Substitutions in a nanobody designed against a Methylophilus diphosphokinase

A proline in a loop just beyond a helix marked the site examined on 2-amino-4-hydroxy-6-hydroxymethyldihydropteridine diphosphokinase from Methylophilus. The binder was a 115-residue nanobody. All structures and binding effects were model predictions, and experiments might show otherwise.

Target sequence: MALALVALGSNLQQPKQQVSKAIQVLAETPGLHLLKASSLYATAPVGYDSQPDFINAVIQVSTEIPAQQLMQLLLSVEQTFGRERPFPNAPRILDLDLLDYAGLQMATALLTLPHPRMHERGFVILPLAEIVPDFVLPQGQTVVEWATEFPHDDVRKLDAQKLDH

Starting nanobody: QVQLQESGGGLVQAGGSLRLSCAASGSWFSNELMTWYRQAPGKQREWVATMLFWGLTLYASSVEGRFTLSRDNAKNTVYLQMNSLKPEDTAVYYCNLLADPNFYWGQGTQVTVSS

This is the structural model for those sequences.
């Protein structure tokens, strides 16, 4: 069994609901065992005033599925959220990224581990600090130490809310 | 709504083979993820094998090399070919589908492998 960190993101079609559903789906997804899930975090879009907020979360799972096959599984889960209309290049409702897999270092066409820019992204750092504060980032600091030094004023932790019908 | 029905279970001697079938009925238009699980008495449900989008297959390490997934789209059926069966493969085998993005479950089929 290996420990893996997965990032989730959405800015389409009620993104809070999409990310919440995705965590539930991943908890029941074959070959994965959910260990921890962060709160949802909101980030205002940069450069496009009409885009909705990005909603992000991170989860920790245990699995026996190898890293490259796990990335393929995550891509297939994305497809189940799919597109309501199957147009070429239609935007995805859900983005799933593999951030870390048991400390493995690799680079393939499909996957670079650890994720090369996770330490630069407040919408990754804050959820990671919530669930795995002692995780060591690629540059050598723990995520909780880096979070105190990294500017992330544009990222807000969301409280659980009752969804309107 | 998708309904799933497993078949092909039974009693077999160790070293033998069985083929399980999972047939879908209803509005099944996609095979995004079709998964076999198994559950032995007193144990938690265990992942066995998954067919991903367009047919890529994943196997649990306990069955890799012995079990093979295949699909017949004309019959809306996924098969699990189980070879070199061992007593520890004894379980109820469940078919599961992830689509739209919801999970659908079959009723299960019993596989018993005698020593």
């Amino acid at each position: 069994m290996a420990l893996a960190l997965v990032a989730l993101g959405s800015n389409l079609q009620q993104p809070k609901q999409q990310v919440s559903k995705a965590i539930q789906v991943l908890a029941e997804t074959p070959g994965l065992h959910l260990l921890k899930a962060s709160s949802l975090y909101a980030t205002a879009p940069v450069g496009y005033d009409s885009q909705p907020d990005f909603i992000n979360a991170v989860i920790q799972v245990s699995t026996e599925i190898p890293a490259q096959q796990l990335m393929q599984l995550l891509l297939s889960v994305e497809q189940t959220f799919g597109r309501e209309r199957p147009f070429p290049n239609a935007p995805r409702i859900l983005d799933l990224d593999l951030l870390d897999y048991a400390g493995l270092q690799m680079a393939t066409a499909l996957l670079t581990l650890p994720h090369p820019r996770m330490h630069e992204r407040g919408f990754v750092i804050l959820p990671l600090a919530e669930i795995v504060p002692d995780f060591v980032l690629p540059q050598g600091q723990t995520v909780v130490e880096w979070a105190t030094e990294f500017p992330h004023d544009d990222v807000r932790k969301l409280d659980a809310q009752k969804l309107d019908h | 709504q998708v309904q799933l029905q497993e078949s092909g279970g039974g009693l077999v001697q160790a070293g033998g083979s069985l083929r399980l079938s999972c047939a879908a009925s209803g509005s099944w238009f996609s095979n995004e993820l079709m998964t076999w699980y198994r559950q032995a008495p007193g144990k938690q449900r265990e992942w066995v094998a998954t067919m991903l989008f367009w047919g890529l297959t994943l196997y649990a390490s306990s069955v890799e090399g012995r079990f093979t997934l295949s699909r017949d789209n004309a019959k809306n059926t996924v098969y699990l070919q189980m070879n070199s069966l061992k007593p520890e493969d004894t379980a109820v085998y469940y078919c599961n589908l992830l689509a739209d993005p919801n999970f659908y479950w079959g009723q299960g089929t019993q596989v018993t492998v005698s020593s």

Numbering ran sequentially along each chain, without an antibody scheme. Initially, the target's Pro30 lay against the nanobody's Thr35, Tyr37 and Trp47. The CDR2 loop met the target helix spanning Gln69 to Phe81, while CDR3 reached between its far end and the helix bearing Lys21, Val25 and Glu28. Each variant was made from, and compared with, the best design so far, termed the baseline.

The Phe103 to His variant, in CDR3, was predicted to perform far worse against the target than the baseline. Phenylalanine had rested against the target's Val25 and Glu28, whereas the variant could not be placed reliably. A smaller, more polar ring may have offered too little nonpolar contact in this design.

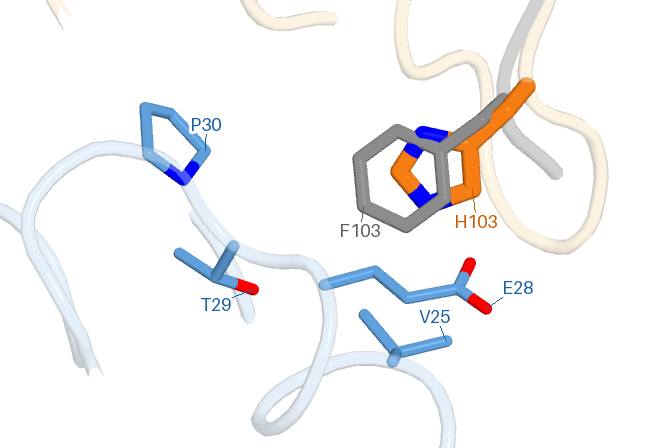
Phe103 (gray) to His (orange), overlaid on the earlier design's pose, with target Val25, Glu28, Thr29 and Pro30 (blue). The close-ups each come from a single predicted structure, whose polar contacts are dashed; a bond that most other predictions lack is treated as absent in the text.

With Leu58 changed to Ile in CDR2, predicted binding stayed about level. Both isomers touched the target's Gln69, suggesting that moving the branch point mattered little here. The baseline kept leucine.

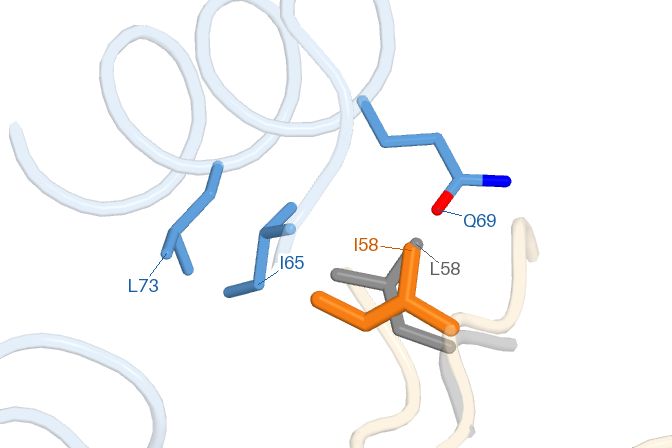
Leu58 to Ile, with target Ile65, Gln69 and Leu73.

For Pro101 to Ala in CDR3, the computed verdict was an improvement. Proline had contacted the target's Lys21, Thr80 and Phe81. Alanine still touched Lys21 and Phe81 and formed a backbone-to-backbone hydrogen bond with Thr80, while the binder's Asp100 gained contact with target Arg83. Unlike proline, alanine has a backbone NH to donate, which plausibly helped the loop engage the helix end. This variant became the baseline.

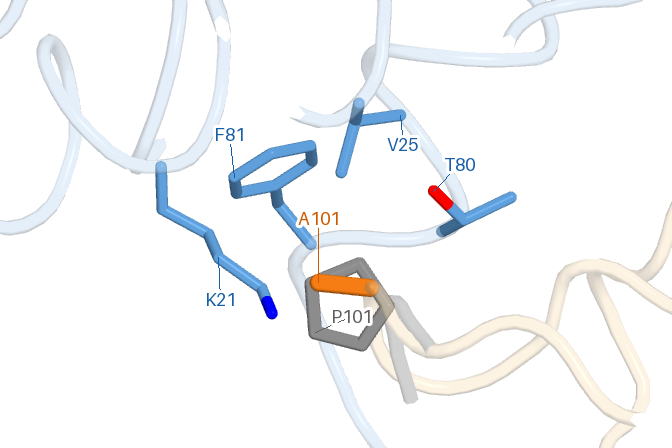
Pro101 to Ala, with target Lys21, Val25, Thr80 and Phe81.

The Leu98 to Arg variant, also in CDR3, fell far below the baseline in predicted binding. Leucine had sat against the target's Val25 and Thr80, bridging the two helices; with arginine, no dependable binding arrangement emerged. A long, charged side chain was probably hard to accommodate on this largely nonpolar patch.

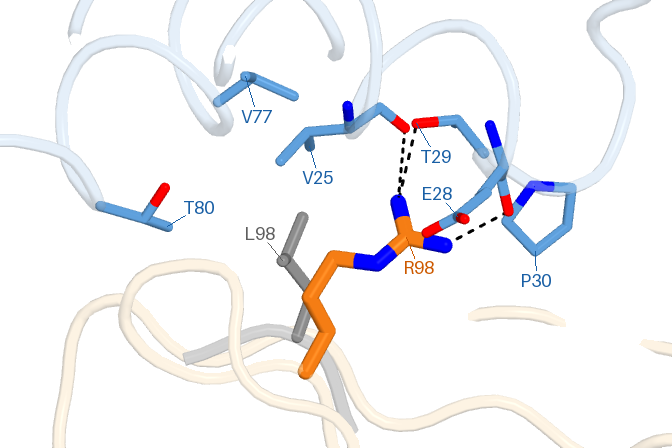
Leu98 to Arg, with target Val25, Glu28, Val77 and Thr80.

When Phe103 was replaced by Tyr, predicted binding dropped sharply. Phenylalanine had lain along the target's Val25 and Glu28, but the tyrosine variant's placement was uncertain. The added hydroxyl may have lacked room or a partner, although there were no reliable contacts to show this.

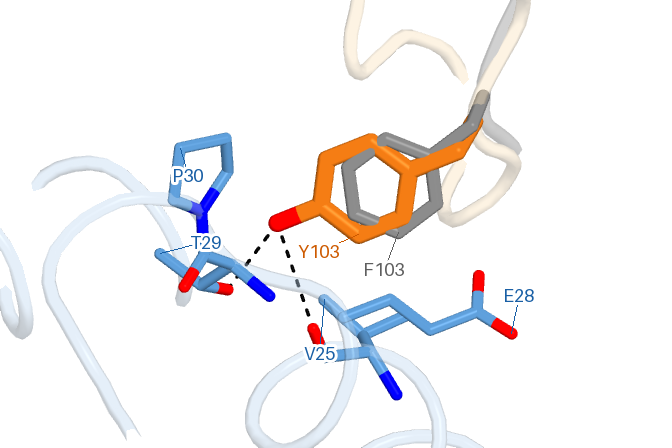
Phe103 to Tyr, with target Val25, Glu28, Thr29 and Pro30.

Taken together, Ser30 to Trp and Leu33 to Ser in CDR1 were computed to be far worse. The binder's Ser30 had made no steady contact, whereas tryptophan touched target Glu84 and Pro86 and hydrogen-bonded to the backbone of Arg83 and Glu84. Position 33 exchanged nonpolar contact with target Ser76 for a hydrogen bond, and the binder's Asn31 bonded to the backbone of target Gln79. The new bonds may not have repaid the loss of leucine's bulk, but the substitutions could not be judged separately.

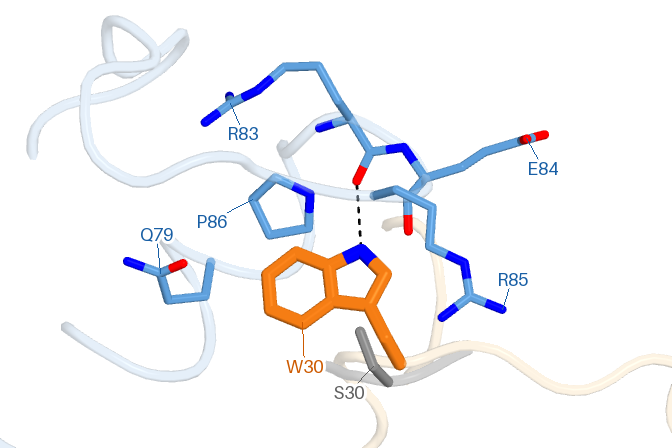
Ser30 to Trp, with target Gln79, Arg83, Glu84 and Pro86.

The Ala101 to Gln variant was expected to bind the target far less well than the baseline. Glutamine kept alanine's contacts with target Lys21 and Phe81 and its backbone bond with Thr80, and added hydrogen bonds with Gln18 and Lys21. The binder's Asn31 again bonded to the Gln79 backbone. These contacts did not explain the decline, though ordering a flexible polar side chain and stripping its water can cost more than its bonds return.

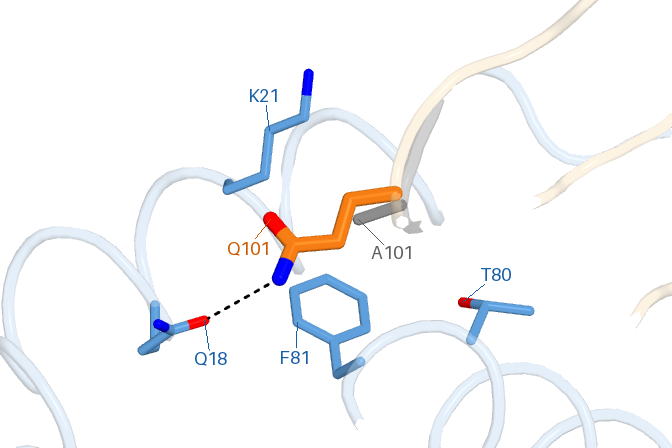
Ala101 to Gln, with target Gln18, Lys21, Thr80 and Phe81.

Changing Leu58 to Arg sent predicted binding steeply down. Leucine had leaned on the target's Gln69, and the arginine variant found no trustworthy position. Since isoleucine had been tolerated, the likely difficulty was arginine's length or charge.

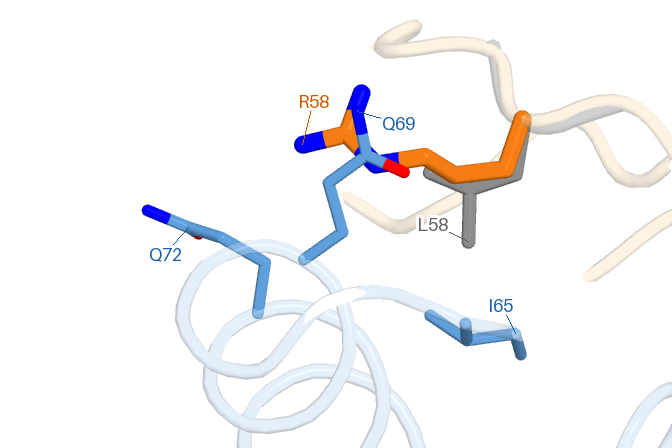
Leu58 to Arg, overlaid on the earlier design's pose, with target Ile65, Gln69 and Gln72.

For Leu56 to Gly in CDR2 combined with Leu98 to Tyr, the predicted result was a large loss. Leu56 had touched the target's Gln72, and Leu98 its Val25 and Thr80, but the new complex could not be modelled with confidence. Glycine removed a side chain while tyrosine enlarged another, and this variant alone could not apportion the effect.

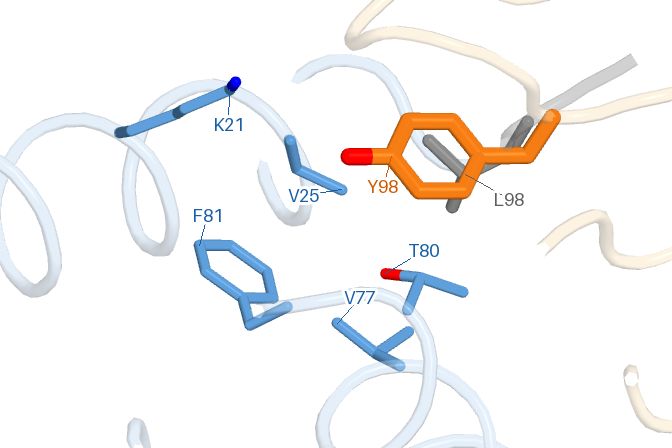
Leu98 to Tyr, with target Lys21, Val25, Val77, Thr80 and Phe81.

The Leu98 to Phe variant performed far worse than the baseline in the predictions. The ring retained leucine's contacts with target Val25 and Thr80 and reached Val77, but the binder's Ala101 lost touch with target Lys21. Nonpolar character was thus insufficient, and the larger ring may have displaced the neighboring part of CDR3.

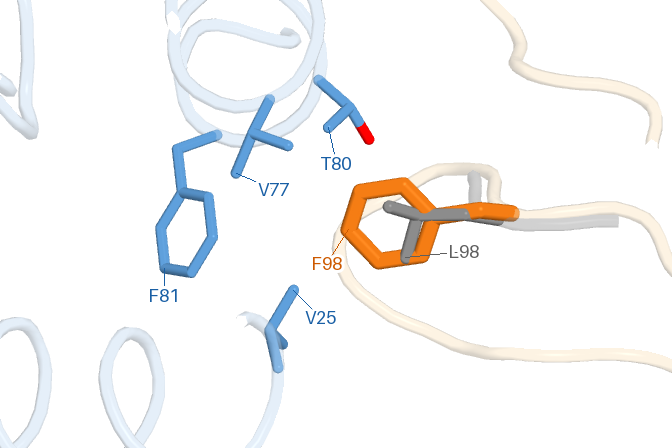
Leu98 to Phe, with target Val25, Val77, Thr80 and Phe81.

With Leu52 changed to Gln in CDR2, predicted binding went down. Leucine had covered the target's Gln72, Leu73 and Ser76. Glutamine instead hydrogen-bonded to Ser76 and the Gln72 backbone, and no longer touched Leu73. These bonds apparently did not compensate for the lost packing.

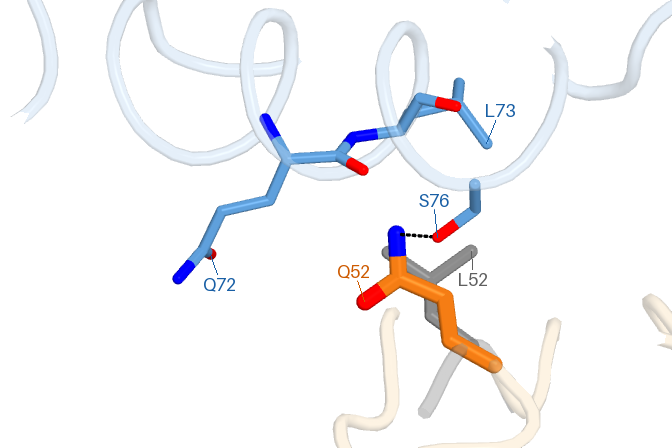
Leu52 to Gln, with target Gln72, Leu73 and Ser76.

The computed verdict on Leu33 to Tyr was a large decline. Tyrosine kept leucine's contact with target Ser76 and extended to Val77, but the binder's Asn31 and Leu52 lost contact with target Gln79 and Gln72, respectively. The bulky ring may have pushed its neighbors away from the helix.

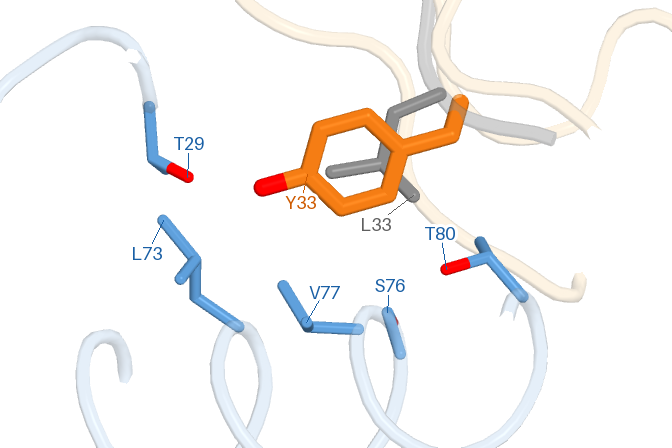
Leu33 to Tyr, with target Leu73, Ser76, Val77 and Thr80.

The variant carrying Leu98 to Tyr alone was predicted to fare far worse than the baseline. In place of leucine's fit against target Val25 and Thr80, no reliable arrangement was obtained. Tyrosine therefore sufficed for a loss like that seen when it was paired with Gly56. Every replacement at position 98 had been larger than leucine, consistent with limited room.

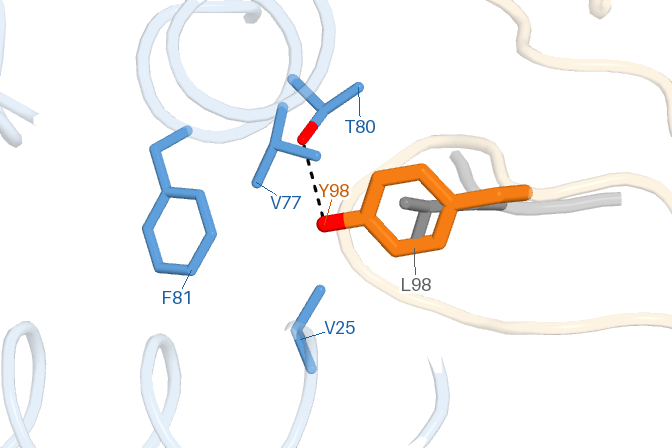
Leu98 to Tyr, with target Val25, Val77, Thr80 and Phe81.

When Leu52 to Thr and Phe53 to Ile were combined in CDR2, predicted binding barely moved. Thr52 kept contact with target Ser76 but not Gln72 or Leu73, and Ile53 kept Gln79 but not Ser76. The binder's Trp54 and Leu58 gained contacts with target Gln79 and Leu73, respectively, while Tyr37 left Pro30. Neighbors seemed to compensate for the smaller side chains, and the baseline was unchanged.

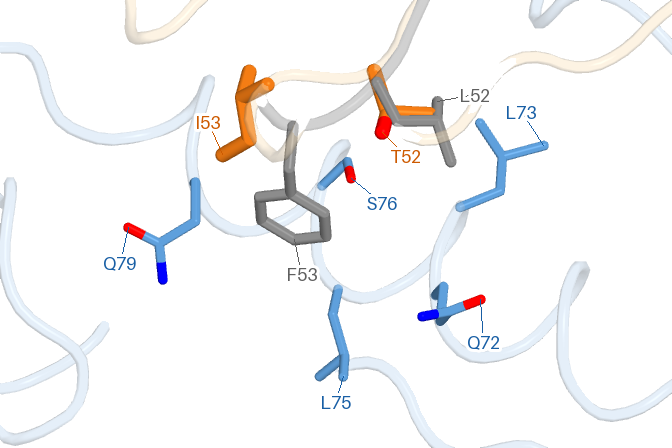
Leu52 to Thr and Phe53 to Ile, with target Gln72, Leu73, Ser76 and Gln79.

As a pair, Leu56 to Ile and Leu58 to Ile were computed to be better. Position 56 still touched the target's Gln72, and position 58 added Ile65 to its contact with Gln69. This extra nonpolar contact may have helped, but Ile58 had been neutral before Ala101 was introduced and Ile56 was never tried alone, so neither could take the credit. Both entered the baseline.

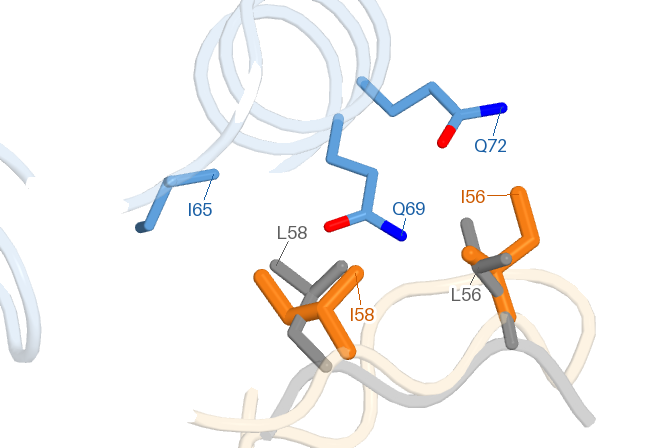
Leu56 to Ile and Leu58 to Ile, with target Ile65, Gln69 and Gln72.

The Phe103 to His variant, made on this baseline, was predicted to outperform it against the target. Phenylalanine by then touched target Val25, Glu28 and Thr29. Histidine preserved those contacts and added hydrogen bonds to Thr29 and the Val25 backbone. The binder's Arg45 also bonded to the target's Glu28 backbone, Asn96 reached Pro30, and Leu98 reached Val77. The same substitution had been strongly unfavorable in the starting design, so the intervening changes may have positioned the ring where its nitrogens found partners. It was retained.

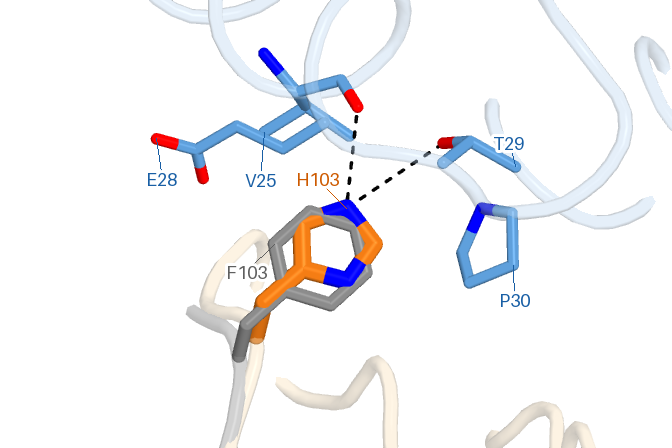
Phe103 to His, with target Val25, Glu28, Thr29 and Pro30.

The best design overall carried Ile56, Ile58, Ala101 and His103. It was predicted to bind far better than the starting nanobody, with a confidently modelled interface.

Final nanobody: QVQLQESGGGLVQAGGSLRLSCAASGSWFSNELMTWYRQAPGKQREWVATMLFWGITIYASSVEGRFTLSRDNAKNTVYLQMNSLKPEDTAVYYCNLLADANHYWGQGTQVTVSS

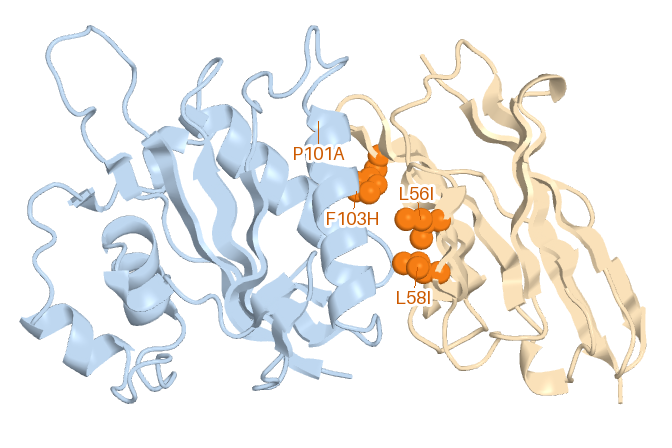
The final complex, with the target in pale blue, the binder in pale orange and the side chains that differ from the start as orange spheres.

The predictions favored a binder that enclosed the target's Pro30 with framework residues, including the aromatic Tyr37, Trp47 and Trp105, although these were never varied. In CDR3, they favored leucine at 98 against target Val25, Val77 and Thr80, and a small residue at 101 whose backbone could bond to Thr80. At 103 they favored a compact ring beside target Val25 and Thr29, with histidine preferred only once Ala101, Ile56 and Ile58 were present. Along the helix from Gln69 to Ser76, they favored medium-sized aliphatic side chains: leucine at binder positions 33 and 52, with some latitude at 52 when 53 also changed, and isoleucine jointly at 56 and 58. They disfavored aromatic rings at 33 and 98, tyrosine at 103, arginine at 58 and 98, and glutamine at 52 and 101, even where these residues added contacts or hydrogen bonds.